Reshaping a nanobody against a carboxymuconolactone decarboxylase family protein

A tyrosine, the only aromatic residue of the site, sits among the charged side chains of a helical surface bordered by a glycine-rich loop. This surface belongs to the target, a bacterial carboxymuconolactone decarboxylase family protein, and the binder is a nanobody. Every structure and binding effect described here is computed, not measured.

Target sequence: MNEENLTNKERYARGIEKLKELSGGSETGGAGGEMVGWLNEIAPDVSKYAMEFVLGDVLSRPALGTKTREMLNIAVLTAIQAPIELKLHINCALAAGVTRDEVIEIISQQIVYVGFPIAINGLHAAKEVFDELDGKA

Starting nanobody: EVQLVESGGGVVQPGGSLRLSCAASGSYSDIYAMAWYRQAPGKQRELVALIADDGTTHSADSVKGRFTISRVNAKDTVYLQMNSLRPEDTALYYCYMFSEQGGRARGYWGQGTLVTVSS

In silico complex, binder last:
């Protein structure tokens, strides 16, 4: 019922619920809310689409739990070299219970498929997130 | 044209409470969400809390459990109840409305209301 005939506003509201889940714990510092905040300033249509579709539909589907989805997100975002989104989803992964060692392992594994330079860029993004959380940035 | 008018800001001691309000007026068609942002001196503007049309809310981690966003239906007014205020909450607080008009999403901003938390 809820998954098939939702209006855009209803998906938007589900997106807000998912954002609350991904913003749990002090380690994230509300990284998802920060992105929504600045997207609303410069590109409200893009913010709307991300809330409705990414958060309110795809990431809200029950087949995979949030922890698993964020681990997959880190792998893909490393591979496509999207550092802003990668840092966001590392924060979300930590909030969902992924450990820092697991983050490092997920990114390091990508050496097998995308080579050292791309994986090292991913590890650099992870270091930046860890430094920010530790108050070193 | 759309106007957002904030009120309720002021000076309060740490641990105190304030209630901000924002009233929307003008020509807009479909409200998706209303929100409060804040900007502290020397900082970038940040989202504090957001409320969707159906009442679903989100709050920044820094204010969870202390601030509550709410909305009066049919009147297009949003409130921010701010409890257990800390000096770090000192900022200019902006109302934001996210609505759709002519098939396009649009964001509207108020001028801001100042909140100062000091002893």
């Amino acid at each position: 019922m809820n998954e098939e005939n939702l209006t855009n506003k209803e998906r938007y509201a589900r997106g807000i619920e998912k954002l609350k889940e991904l913003s749990g714990g002090s380690e994230t510092g509300g990284a998802g809310g920060e992105m929504v905040g600045w997207l609303n300033e410069i590109a409200p249509d893009v913010s709307k689409y991300a809330m409705e579709f990414v958060l309110g539909d795809v990431l809200s589907r029950p087949a995979l739990g949030t922890k698993t989805r964020e681990m997959l997100n880190i792998a893909v975002l490393t591979a496509i070299q999207a550092p802003i989104e990668l840092k966001l989803h590392i924060n979300c992964a930590l909030a969902a219970g992924v450990t820092r060692d697991e983050v490092i392992e997920i990114i390091s594994q990508q050496i097998v498929y995308v080579g050292f330079p791309i994986a090292i860029n991913g590890l650099h993004a992870a270091k930046e997130v860890f430094d920010e959380l530790d108050g070193k940035a | 044209e759309v106007q957002l008018v904030e009120s309720g800001g002021g000076v309060v001691q740490p641990g105190g409470s304030l209630r901000l309000s924002c009233a929307a007026s003008g020509s807009y068609s479909d409200i998706y969400a209303m929100a409060w942002y804040r900007q502290a001196p020397g900082k970038q503007r940040e989202l504090v809390a957001l409320i969707a049309d159906d009442g679903t809310t989100h709050s920044a981690d820094s204010v969870k459990g202390r601030f509550t966003i709410s909305r009066v239906n049919a009147k297009d007014t949003v409130y921010l109840q701010m409890n257990s205020l800390r000096p770090e909450d000192t900022a200019l607080y902006y109302c934001y409305m996210f609505s759709e008009q002519g098939g396009r999403a649009r964001g509207y901003w108020g001028q801001g209301t100042l909140v100062t938390v000091s002893s």

Residues are numbered sequentially along each chain, not by an antibody scheme. At the start, the binder's Tyr32, Ala33, Ala52 and Phe98 gather around that tyrosine, target Tyr12, while its Asp30 and Asp53 form salt bridges with target Lys9. Each candidate makes one or two swaps in the best nanobody so far, called the template, and is compared with it.

The first candidate carries Phe98Tyr in CDR3 and is predicted to bind worse. Phe98 rests against target Tyr12, Pro44 and Lys48. Tyrosine adds only a hydroxyl, yet the candidate cannot be placed reliably on the target, so no contact explains the result.

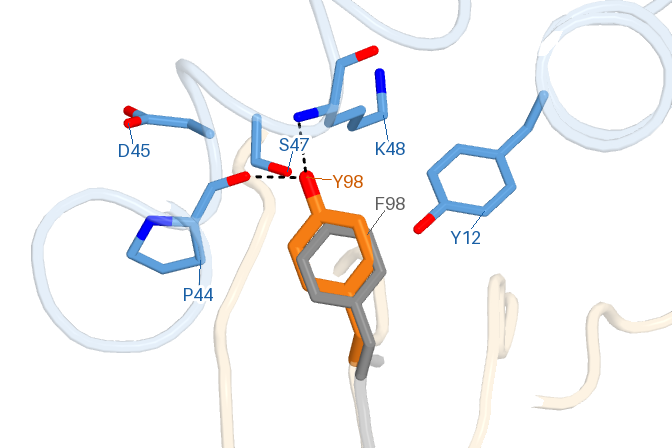
Phe98Tyr near target Tyr12, Pro44 and Lys48, with the old side chain gray, the new one orange and target residues blue. Throughout, dashed lines are the polar contacts of just the one model drawn; only those that persist from model to model count as bonds in the text.

Pairing Tyr32Leu in CDR1 with Ala52Gln in CDR2 gives a candidate that ranks lower. In the template, Tyr32 spans target Asn8, Lys9, Tyr12 and Lys48, and Ala52 fits against target Tyr12 and Ala13. Losing a broad ring or crowding a small space could each be costly, but the new binding geometry is uncertain.

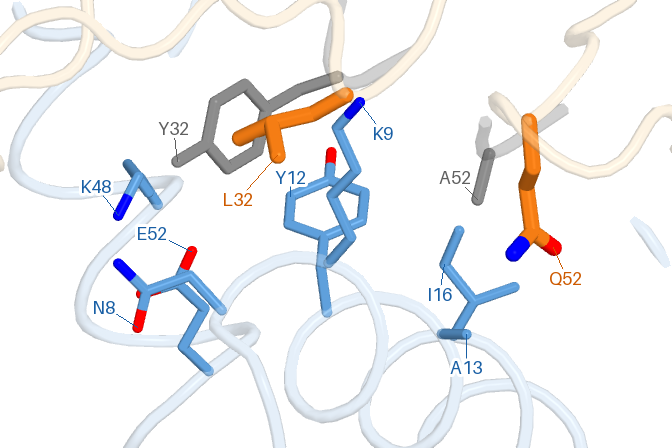
Tyr32Leu and Ala52Gln among target Asn8, Lys9, Tyr12, Ala13 and Lys48.

Asp54Leu, in CDR2, is expected to help greatly. The aspartate only grazes target Ala13, whereas leucine lies against target Lys9 and Glu10, and framework Leu47 also gains contact with target Gly37. Charged side chains have nonpolar stems, and leucine probably covers these while removing a negative charge from beside Glu10. This candidate becomes the template.

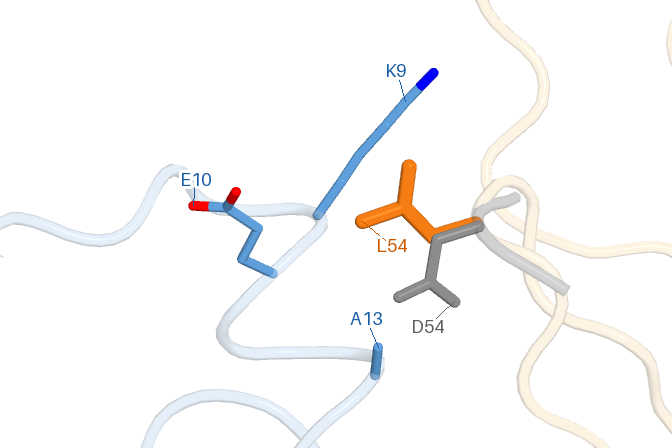
Asp54Leu beside target Lys9, Glu10 and Ala13.

With Asp30Leu in CDR1 and Leu50Pro in CDR2, the design comes out far behind in the prediction. Leucine cannot form the salt bridge that Asp30 makes with target Lys9, and proline may distort the strand where Leu50 meets target Ile16. No dependable model of the complex emerges, leaving both explanations tentative.

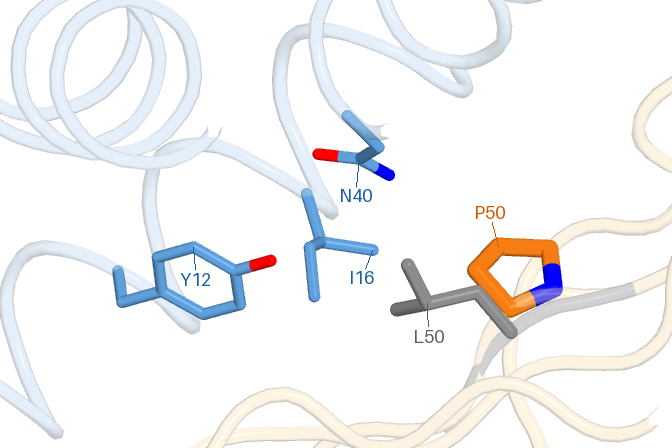
Leu50Pro near target Tyr12, Ile16 and Asn40, with the variant laid onto the earlier design's pose.

Ile31Glu in CDR1, combined with the reversal Leu54Asp, is predicted to be strongly deleterious. Binder position 31 keeps its hydrogen bond to target Lys9, which uses the binder's backbone. Asp54, however, gives up the packing against target Lys9 and Glu10, and binder Ala52 loses target Tyr12. Undoing the earlier gain may account for much of the drop, so the effect of Glu31 is unclear.

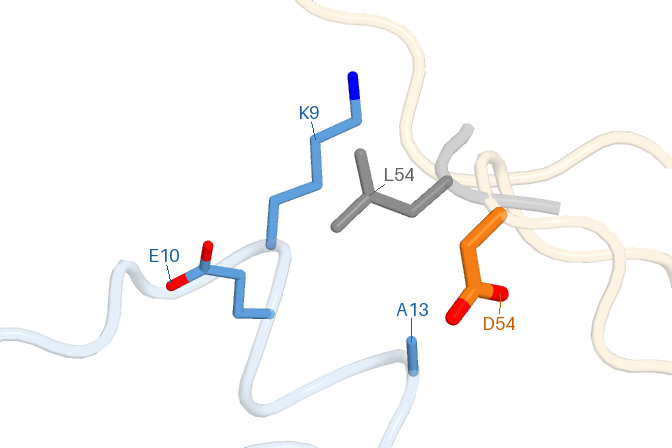
Leu54Asp alongside target Lys9, Glu10 and Ala13.

A candidate with Tyr32Ser and the CDR3 swap Tyr96Arg ranks much lower. The template's Tyr32 now also hydrogen-bonds to target Glu52, and Tyr96 lies against target Asn40 and bonds to its backbone. Serine seems too short to replace a ring, though the candidate's placement is too uncertain to show what either swap does.

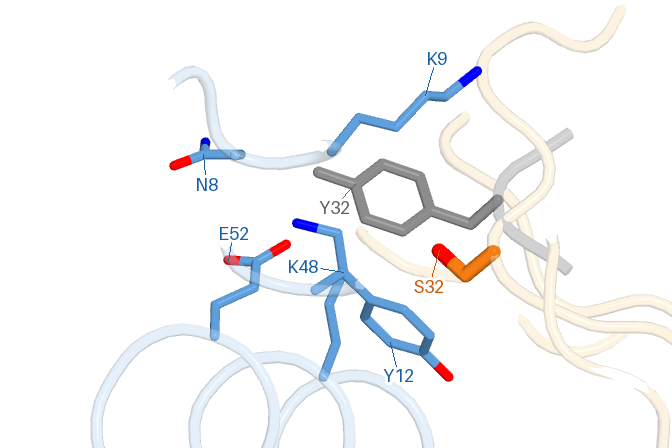
Tyr32Ser amid target Asn8, Lys9, Tyr12, Lys48 and Glu52.

Together, Tyr32Glu and Ala52Leu are expected to hurt considerably. Glutamate might pair with the target's nearby lysines, but it lacks a flat face and could repel target Glu52. Leucine adds bulk where alanine sits against target Tyr12. These remain guesses, since the modelled orientation is unreliable.

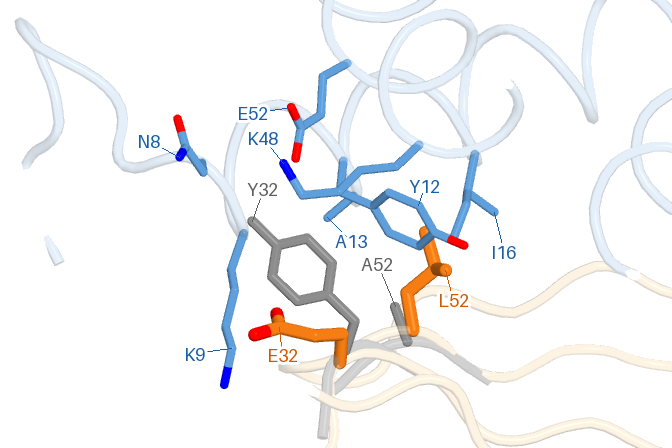
Tyr32Glu and Ala52Leu near target Lys9, Tyr12, Lys48 and Glu52, with the variant laid onto the earlier design's pose.

Tyr32Trp, joined by His58Ile in CDR2, is predicted to bind far better. Tryptophan retains the tyrosine's packing partners and trades the hydrogen bond with target Glu52 for packing against it. His58 touches only target Leu19, while isoleucine also reaches Ile16, Lys20, Thr28 and Gly29. Next door, binder Ser59 gains backbone-to-backbone hydrogen bonds with target Glu27 and Gly29. A wider ring and a better-covered nonpolar patch may both contribute, and both swaps enter the template.

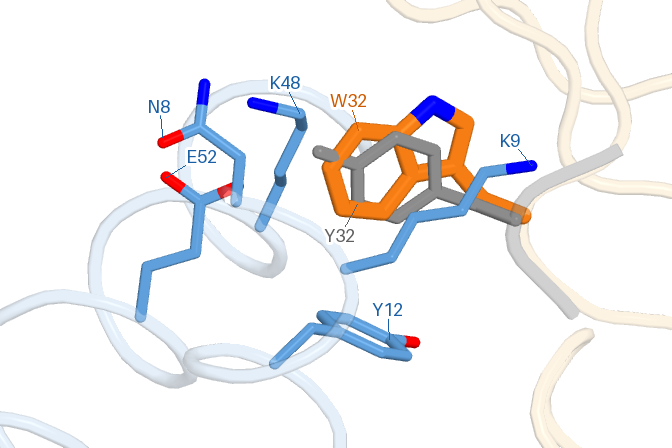
Tyr32Trp among target Asn8, Lys9, Tyr12, Lys48 and Glu52.

On its own, Leu50Pro comes out far behind in the prediction. Leu50 makes only light contact with target Tyr12, Ile16 and Asn40 here, but with proline the nanobody shifts and this position meets target Lys20. Framework Tyr37 loses its hydrogen bond to the backbone of target Gly37 and its contact with target Glu41. Proline restricts the backbone and lacks an amide hydrogen, so it probably disturbs the strand that positions other contacts.

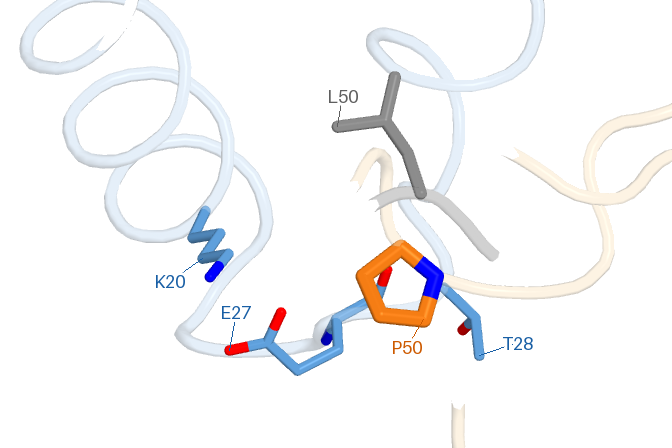
Leu50Pro near target Lys20, Glu27 and Thr28, with the old binder laid onto the new pose.

The combination of Asp53Lys in CDR2 and Tyr96Thr is predicted to bind much worse. Neither new side chain holds a lasting contact with the target. The salt bridge from Asp53 to target Lys9 disappears, as do Tyr96's contacts with target Asn40 and binder Ile31's backbone bond to Lys9. Charge repulsion and the threonine's short reach are both plausible causes.

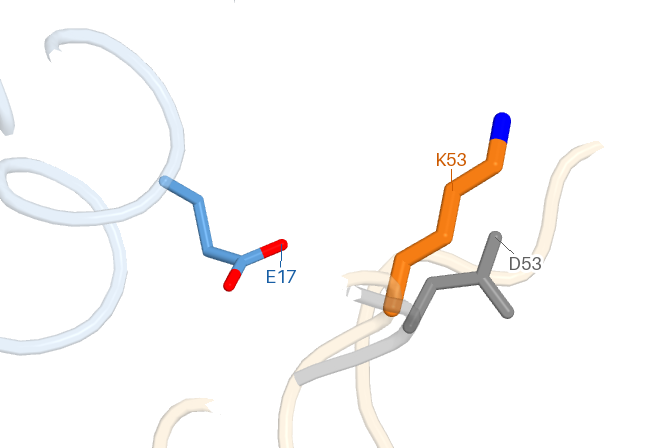
Asp53Lys with target Glu17, with the old binder laid onto the new pose.

When Ile58Phe accompanies Phe98Tyr, the candidate ranks higher. Phe58 keeps target Ile16, Leu19, Lys20 and Gly29, and exchanges Thr28 for Gly33 and Val36. Tyr98 stays against target Pro44 and Lys48 but leaves Tyr12, and binder Arg104 loses a salt bridge with target Asp45. Because Phe98Tyr alone was predicted to hurt, the ring at 58 is the likelier source of the gain, although the template has changed since then. Both swaps are carried forward.

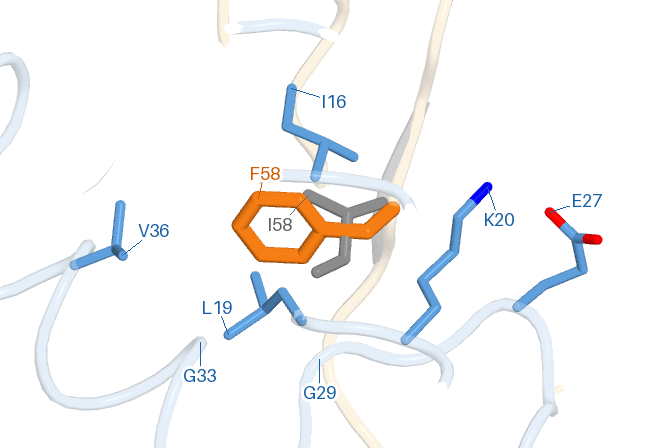
Ile58Phe beside target Ile16, Leu19, Lys20, Gly29, Gly33 and Val36.

Ala52Leu with Ser59Asn, both in CDR2, is expected to hurt badly. Leucine touches more than alanine does, adding target Ala13 and Ile16 to Tyr12. Yet Asn59 loses the backbone bond to target Gly29, binder Phe58 loses target Val36, and binder Asp61 loses its bond to target Gly30. Either larger side chain may push CDR2 out of place, so extra contact at one position need not mean a better fit.

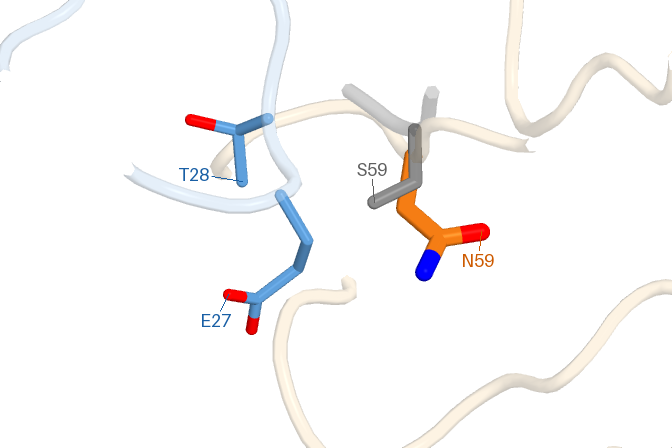
Ser59Asn next to target Glu27 and Thr28.

Trp32Tyr plus Phe58Leu comes out behind in the prediction. Tyrosine no longer packs against target Glu52. Leucine keeps target Leu19 and Lys20 and picks up Thr28, but misses Ile16, Gly29, Gly33 and Val36. Both positions cover less surface, and either could explain the decline.

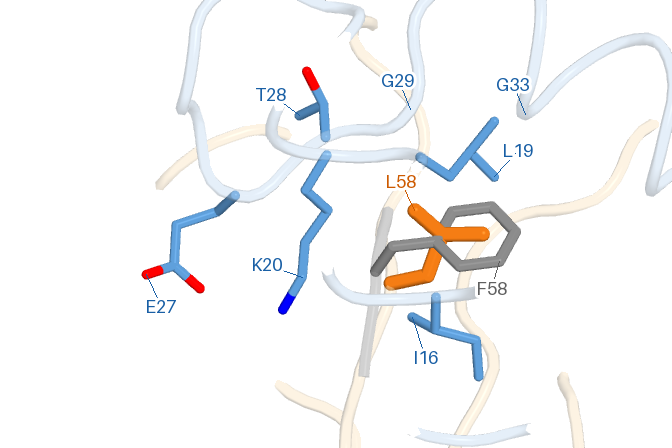
Phe58Leu near target Ile16, Leu19, Lys20, Thr28 and Gly33.

Introducing Asp30Glu and Phe58Ile is predicted to be deleterious. Glu30 preserves the salt bridge with target Lys9 and adds packing against it, while Ile58 regains target Thr28 but gives up Gly33 and Val36. This again suggests a preference for phenylalanine at 58, though a cost from the longer acid cannot be excluded.

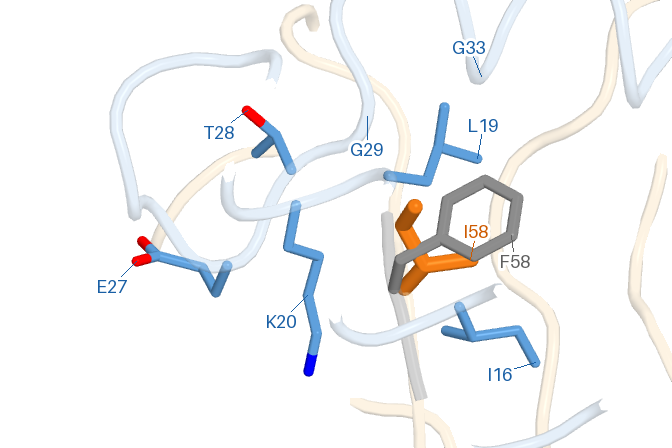
Phe58Ile by target Ile16, Leu19, Lys20, Thr28 and Gly33.

The candidate bearing Leu54Trp and Tyr96Arg ranks lower. Tryptophan keeps target Lys9 and Glu10 but loses Ala13, which leucine reaches in this template. Arginine bonds to the backbone of target Asn40 and Glu41 but lacks the tyrosine's packing on Asn40. Binder Trp32 also loses target Asn8, Lys9 and Glu52, suggesting that one or both swaps unsettle the wider interface.

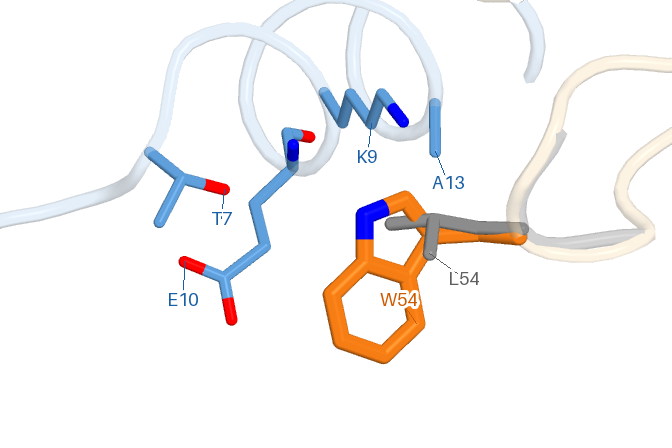
Leu54Trp near target Lys9, Glu10 and Ala13.

The best design overall differs from the start by Tyr32Trp, Asp54Leu, His58Phe and Phe98Tyr. It is predicted to bind far better than the starting nanobody, and its interface is modelled with confidence.

Final nanobody: EVQLVESGGGVVQPGGSLRLSCAASGSYSDIWAMAWYRQAPGKQRELVALIADLGTTFSADSVKGRFTISRVNAKDTVYLQMNSLRPEDTALYYCYMYSEQGGRARGYWGQGTLVTVSS

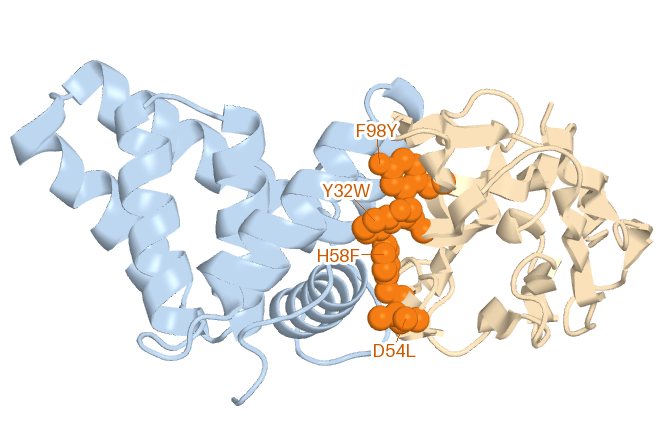
The whole final complex, with the target pale blue, the binder pale orange and the side chains that differ from the start as orange spheres.

Against this target, the predictions favor broad packing supported by a few polar anchors. Binder position 32 appears to want a large aromatic, preferably tryptophan, across target Lys9, Tyr12 and Lys48. Position 58 appears to want phenylalanine on the patch formed by target Ile16, Leu19 and Val36. Leucine at 54, beside target Lys9 and Glu10, is the only gain shown by a single swap.

The predictions also favor keeping binder Asp30 and Asp53 around target Lys9, Tyr96 against target Asn40, and Ser59's backbone paired with the target's glycine-rich loop. Position 98 carries a ring against target Pro44 and Lys48, with no evidence that tyrosine improves on phenylalanine. They argue against proline at 50 and, less firmly because those swaps came in pairs, against bulk at 52, a positive charge at 53 and nonaromatic side chains at 32 or 96.